The nanobody in these trials covers a largely helical surface of SufE, an Fe-S metabolism protein from Pseudomonadota, where aromatic and aliphatic side chains lie among charged ones. All structures and outcomes here come from computation, not from experiment.

Target: MTEMDNQEEIIETFDLFDDWLQKYQYIIDLGKELPELDKKYKVDKNLLAGCQSQVWLIHEYKDGLLHFYANSDAAIVSGLIALVMTIYSGQTPQYIVETEPDFIELIGLSSHLSQTRSNGLNAMIEKIQSIAQVHLD

Starting nanobody: QVQLQESGGGLVQAGGSLRLSCAASGYTLSIELTGWYRQAPGKEREFVAAINRKGETNYADSVKGRFTISRDNAKNTVYLQMNSLKPEDTAVYYCAALVDGPYEPVYWGQGTQVTVSS

Folding the sequences together gives this model.
């Protein structure tokens, strides 16, 4: 991505869809492109707390950037992971901590996600931001 | 892993009413959203109405106030009550379901014809 913030690009892309089934289908399609996490990392210590579906999350800090890798056993959740990775992975800890997840409300997902999925999405972002905060402290 | 069957279509005079049904079978507990779409000859398929797991509903502007979507969980069936029908509502109406699972996320019914005569 070149001149636009990745979150801004997501919001613009979703403005092209006129109903939430189209929006969900796009999310699920993004999840199909998510790189497979090596099976050695699909272990209990990497499970994200607060998610109904199984979500494994790992990170590495290299050259001033945090990289996140995650998978899920559910198609919709894998798509949500892909959106979160697009925004937060490969960024500085400062950027991650300062970047509010405005896309959730602005693309219309917050009114259509189940409460359980909304809680899981927020838990994932909170975990990512807490990891980034450690690198600032 | 989900099958959808529409029924209730037919021929009706303008100003009349029809109720469409979308019966779901298979792994129906995995359905997050059920919706209705329609396609008139020579046009792209367009959104009509949807209902999610919480019972929240959404409608296309062209049908607001005339159409009502509802769900009967005991029968695994979603209904579209269509009132004040216009010739412009003539289309094949499709039921679609969004499924939470590892594979194939969207399932479609075969469609039911609605024809509104002037």
């Amino acid at each position: 991505m070149t001149e636009m913030d990745n979150q801004e690009e997501i919001i613009e892309t979703f403005d092209l869809f006129d109903d939430w089934l189209q929006k969900y289908q796009y999310i699920i399609d993004l999840g199909k492109e998510l790189p497979e996490l090596d099976k050695k990392y699909k272990v209990d210590k990497n499970l994200l707390a607060g998610c109904q579906s199984q979500v494994w999350l790992i990170h590495e800090y290299k050259d001033g950037l945090l990289h996140f890798y995650a998978n899920s056993d559910a198609a919709i959740v894998s798509g949500l992971i892909a959106l979160v990775m697009t925004i937060y992975s490969g960024q500085t800890p400062q950027y991650i901590v300062e970047t509010e997840p405005d896309f959730i409300e602005l693309i219309g997902l917050s009114s259509h996600l189940s409460q359980t999925r909304s809680n899981g999405l927020n838990a994932m972002i909170e975990k990512i931001q807490s990891i980034a905060q450690v690198h600032l402290d | 892993q989900v099958q959808l069957q529409e029924s209730g279509g037919g021929l009706v005079q303008a100003g009349g009413s029809l109720r469409l049904s979308c019966a779901a079978s298979g792994y129906t507990l995995s359905i997050e959203l059920t919706g209705w779409y329609r396609q008139a000859p020579g046009k792209e398929r367009e959104f009509v109405a949807a209902i999610n797991r919480k019972g929240e509903t959404n409608y296309a502007d062209s049908v607001k106030g005339r159409f009502t979507i509802s769900r009967d969980n005991a029968k695994n069936t979603v209904y579209l009550q269509m009132n004040s029908l216009k010739p412009e509502d003539t289309a094949v109406y499709y039921c679609a379901a969004l499924v939470d699972g590892p594979y194939e996320p969207v399932y479609w019914g075969q469609g039911t014809q609605v024809t509104v005569s002037s």

Numbering runs sequentially along each chain, without an antibody scheme. Each trial makes replacements in the binder's template, the best design so far, which is initially the starting nanobody.

Would E32D/N52F/P102G/V106S be a predicted gain or loss for binding?

Result: A loss. In the template, binder Asn52 rests against target Trp20 and binder Val106 against target Leu21, while the other two positions only graze the target. Serine offers less nonpolar surface than valine, but the variant has no reliable pose to test that explanation.

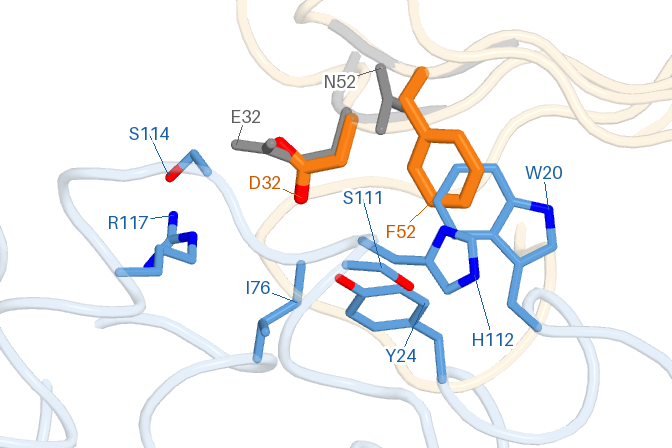
N52F and E32D near target Trp20, Ile76 and Ser114, with old side chains gray, new ones orange and target residues blue. These views use one predicted model apiece and draw its polar contacts as dashes; the text goes by what most predictions agree on, which may be fewer bonds.

Were the binder to carry N52R/E56S/A96M/V106Q, how would it be expected to fare against the template?

Result: Likely worse. Arginine puts a long, charged side chain where binder Asn52 meets target Trp20, and polar glutamine replaces the valine beside target Leu21. Either could be unsuitable, though the new contacts are uncertain.

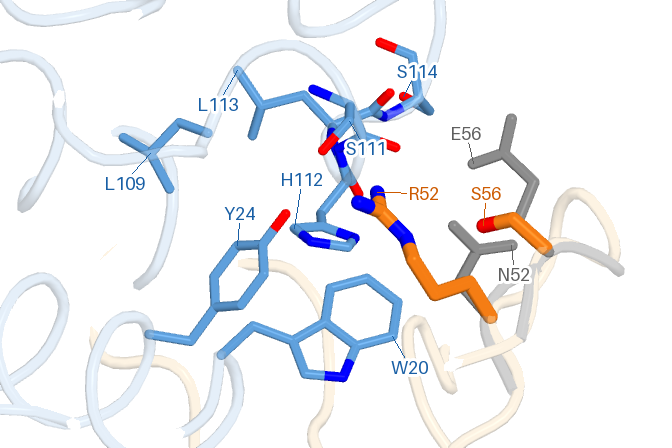
N52R and E56S near target Trp20, Ser111 and His112.

Is the L33I/E56T/P102R/V106G variant predicted to outperform the template?

Result: No, it underperforms, with no dependable placement. Binder Leu33 lies against target Trp20 and Leu21, and isoleucine preserves its hydrophobic character. Glycine at 106 removes a contacting side chain altogether, but the four effects cannot be separated.

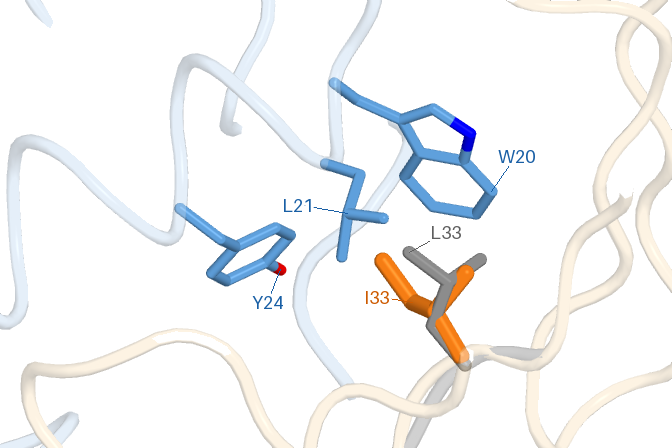
L33I near target Trp20, Leu21 and Tyr24.

Suppose someone swapped in L33M/N58W/V99W/G101M. Would that be a computed upgrade?

Result: No, a downgrade. Binder Gly101 forms a backbone hydrogen bond with target Ala75, while binder Asn58 and Val99 only brush target Trp20 and Ile76. Adding bulk at all three may crowd the interface, although the variant's pose is unresolved.

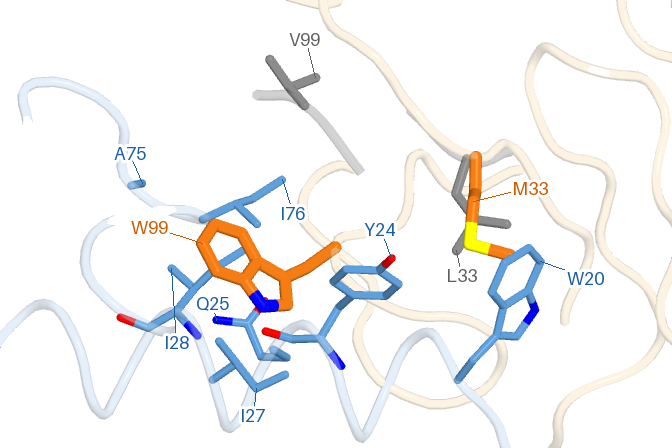
V99W and L33M near target Trp20, Tyr24 and Ile76.

If L33N/L98Y/D100Q/G101W were adopted, would it be worth keeping?

Result: No, predicted binding declines, and no clear pose emerges. Binder Leu98 contacts target Leu21, Tyr24 and Ile76, and binder Asp100 forms a salt bridge with target Arg117. Neutral glutamine cannot keep that charge pairing, and asparagine at 33 is a poor chemical match for a hydrophobic patch.

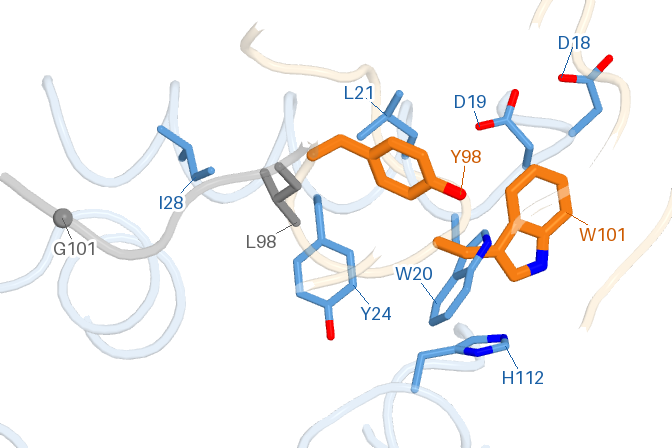
G101W and L98Y near target Leu21, Tyr24 and Ile28.

Would E56Y/L98F/G101L be a gain or a loss for modelled binding?

Result: A loss. Phenylalanine keeps binder position 98 hydrophobic, but its rigid ring may fit less well than leucine among target Leu21, Tyr24 and Ile76. The other replacements also add bulk, and the variant's contacts remain uncertain.

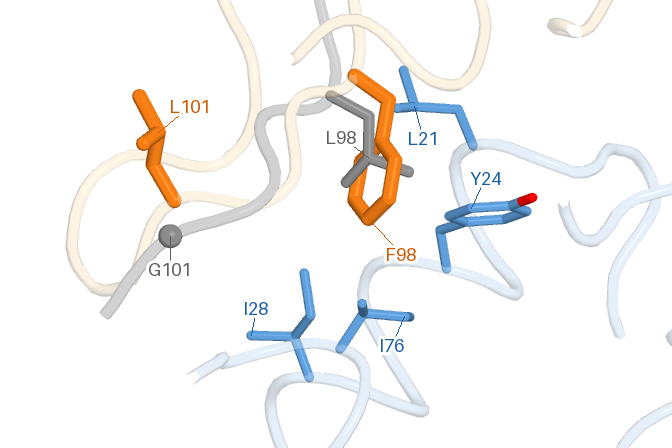
L98F and G101L near target Leu21, Tyr24, Ile28 and Ile76.

How would a binder carrying L33R/V99T/D100S/G101S be expected to compare with the template?

Result: Likely worse. Arginine brings charge to the hydrophobic contact with target Trp20 and Leu21, and serine at 100 gives up the salt bridge to target Arg117. Both are plausible costs, unconfirmed without a settled pose.

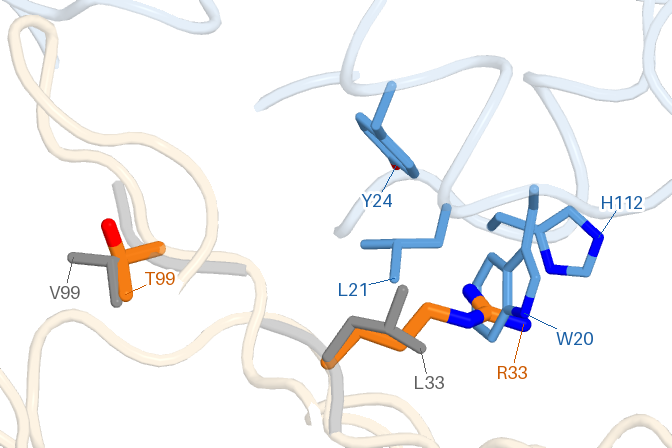
L33R and V99T near target Trp20, Leu21 and Tyr24.

Does N52Y/V99T/G101L/V106R outperform the template in the predictions?

Result: No, it underperforms. Larger side chains replace binder Asn52 beside target Trp20, binder Gly101 beside target Ala75, and binder Val106 beside target Leu21. Crowding is possible, but the variant cannot be placed with confidence.

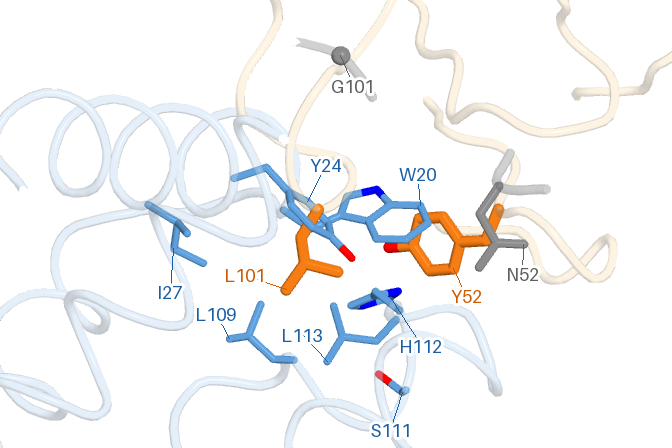
G101L and N52Y near target Trp20, Tyr24 and His112.

Suppose the binder took on I51L/L98G/D100F. Would that upgrade predicted binding?

Result: No, a downgrade, with the pose in doubt. Binder Ile51 has no consistent target contact. The likelier costs are losing the Leu98 side chain from the hydrophobic patch and the Asp100 charge opposite target Arg117.

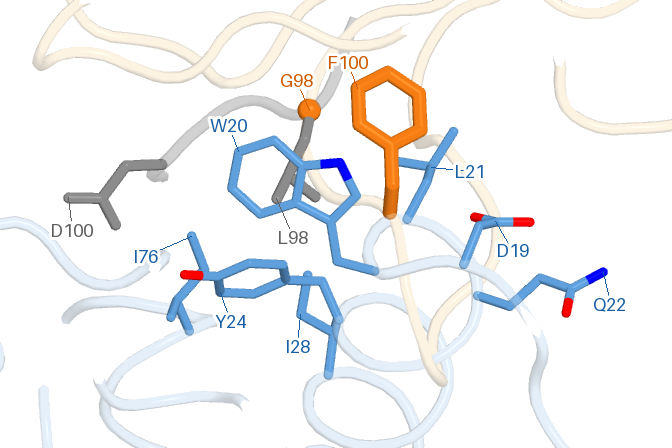
L98G and D100F near target Leu21, Tyr24 and Ile76.

If L33R/N52D/V106I were adopted, would it be worth keeping?

Result: No, computed binding declines. Isoleucine is a mild change beside target Leu21, but the other replacements put charges at two positions that contact target Trp20. This may be unfavorable, though no trustworthy pose shows it.

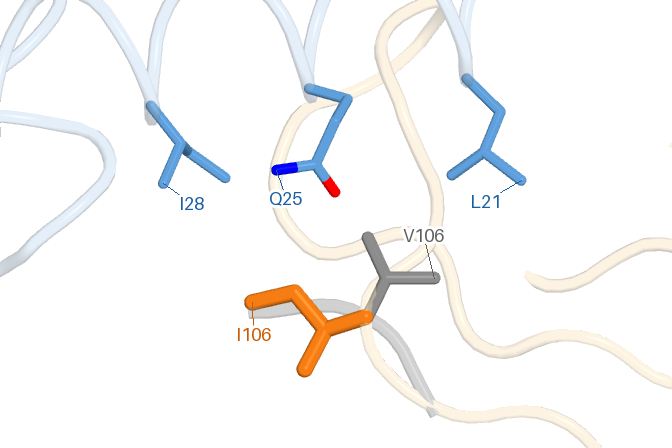
V106I near target Leu21, Gln25 and Ile28.

Would E32D/L33S/A50V be an expected gain or loss for binding?

Result: A loss. Binder Glu32 and Ala50 contact the target only lightly, whereas Leu33 covers target Trp20 and Leu21. Small, polar serine probably cannot do the same, although the new arrangement is unknown.

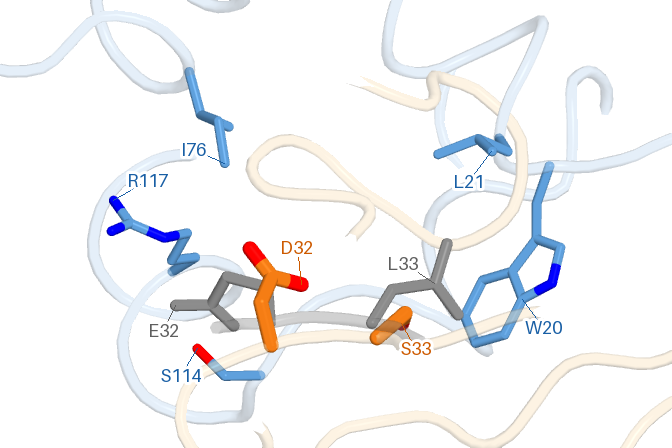
E32D and L33S near target Trp20, Leu21 and Arg117.

Were the binder to carry G101L/P102A/V106I, how would the predictions rank it against the template?

Result: Likely worse, with no firm pose. Binder Gly101 and Pro102 sit near target Ala75. Glycine and proline both strongly influence backbone shape, so replacing them together may rearrange this CDR3 loop.

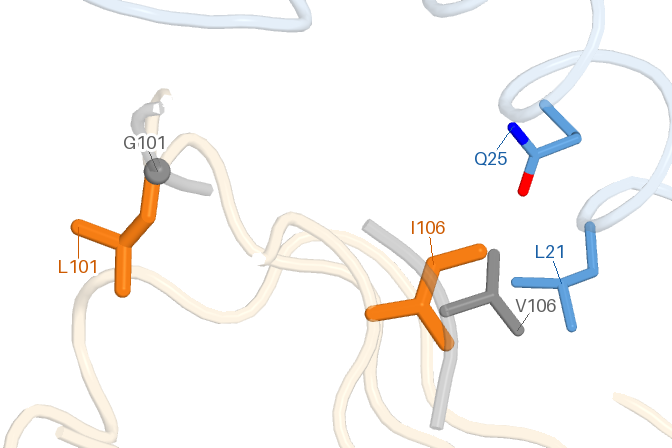
V106I and G101L near target Leu21 and Gln25.

Is the I51V/E56R/L98I/V99L variant computed to outperform the template?

Result: No, it underperforms. Three replacements are conservative, including the one at binder Leu98 in the hydrophobic patch, and E56R reverses a charge near target Ser111. With no credible pose, the contacts do not explain the result.

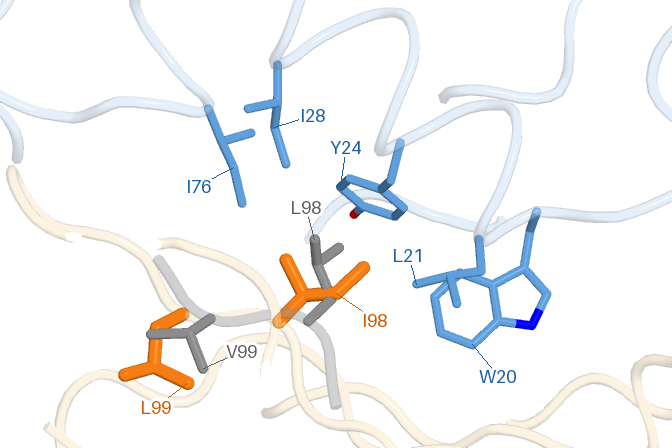
L98I and V99L near target Leu21, Tyr24 and Ile76.

Suppose someone swapped in K54V/E56T/N58E/G101S. Would that be a predicted upgrade?

Result: Yes, a large upgrade, and this variant becomes the template. In CDR2, binder Lys54, Glu56 and Asn58 only skim the target. Their successors engage it: Val54 rests on target Ser114, Thr56 lies against target Ser111 and His112 and hydrogen-bonds to the Ser111 backbone, and Glu58 contacts target Asp19 and hydrogen-bonds to the Trp20 backbone. The shorter valine and threonine may let the loop sit closer.

Ser101 loses glycine's backbone bond to target Ala75, but binder Asp100 gains a bond to that backbone. Binder Asn52 trades target Trp20 for a hydrogen bond to the His112 backbone, and target Ile76 now meets binder Glu32 while losing binder Leu98. E56T and G101S also appear in earlier losing variants, so the credit belongs to the combination.

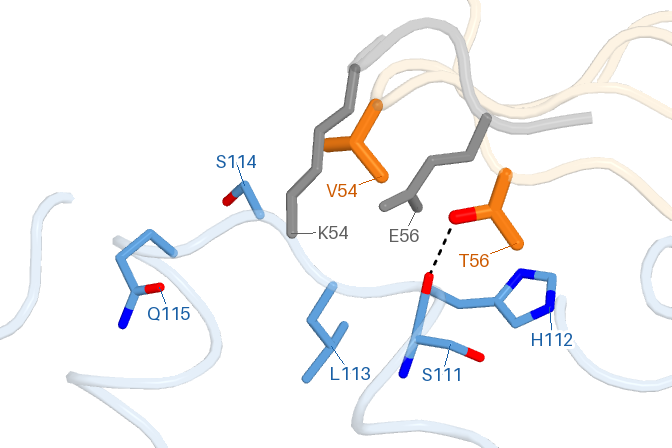
K54V and E56T near target Ser111, His112 and Ser114.

If L33I/T57L/L98V were adopted, would it be worth keeping?

Result: Yes, predicted binding improves, and all three are carried forward. Binder Ile33 keeps the contacts leucine makes in the template, with target Trp20, Leu21 and Tyr24. Binder Val98 retains target Leu21 and Tyr24 but gives up Ile28, and position 57 has no lasting contact either way.

Binder Glu32 gains target Tyr24, while binder Val106 and Trp108 leave target Leu21. The beta-branched side chains may fit the patch more snugly, but the contacts do not clearly explain the gain. L33I loses in earlier company, so context appears to matter.

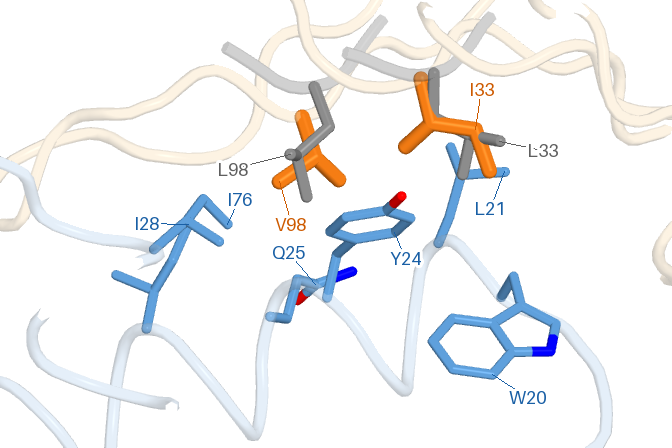
L98V and L33I near target Trp20, Leu21 and Tyr24.

Would E32N/G35M/P102L be a gain or a loss for predicted binding?

Result: A large loss, leaving the template unchanged. Binder Glu32 now contacts target Tyr24 and Ile76 and pairs with Arg117, a salt bridge asparagine cannot form. Binder Pro102 rests on target Lys32 and Ala75, with its backbone hydrogen-bonded to Lys32. Leucine may disturb that loop, and methionine at 35 may crowd target Leu21, but no reliable pose distinguishes these possibilities.

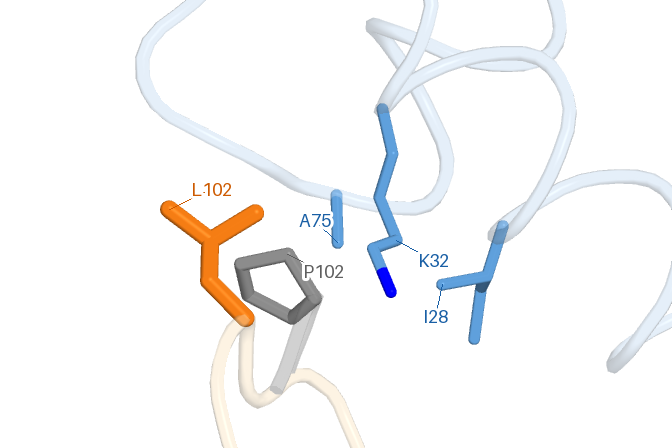
P102L near target Ile28, Lys32 and Ala75.

The best design overall carries L33I/K54V/E56T/T57L/N58E/L98V/G101S. It ranks far above the starting nanobody and has a confidently predicted interface.

Final nanobody: QVQLQESGGGLVQAGGSLRLSCAASGYTLSIEITGWYRQAPGKEREFVAAINRVGTLEYADSVKGRFTISRDNAKNTVYLQMNSLKPEDTAVYYCAAVVDSPYEPVYWGQGTQVTVSS

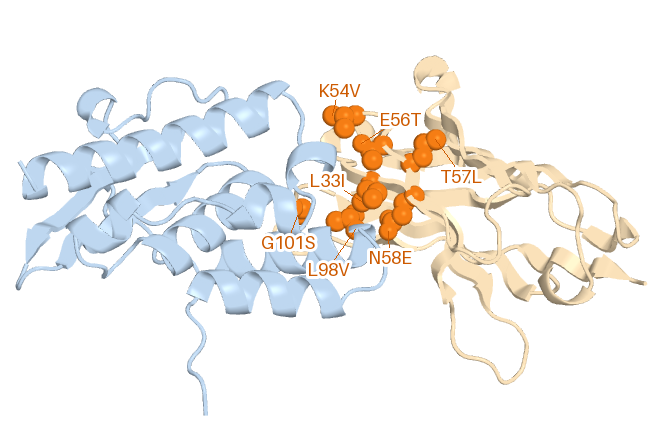
The final complex, with the target pale blue, the binder pale orange and side chains that differ from the start as orange spheres.

For this target, the predictions favor compact hydrophobic side chains at binder positions 33 and 98, covering target Leu21 and Tyr24, with 33 also reaching Trp20. They favor acidic residues at binder 32 and 100 to pair with target Arg117. In CDR2, binder Asn52, Thr56 and Glu58 supply hydrogen bonds to the target backbone at His112, Ser111 and Trp20, while Val54 adds a small nonpolar contact with target Ser114. Binder Tyr37 and Phe47 hold target Asp19, and binder Pro102 and Pro105 meet target Lys32 and Ile28.

The predictions disfavor combinations with polar or charged residues at binder 33, aromatics or glycine at 98, bulky side chains at 52 or 101, or loss of the acid at 32 or 100. Because no replacement is tested alone, these preferences remain inferences about each position.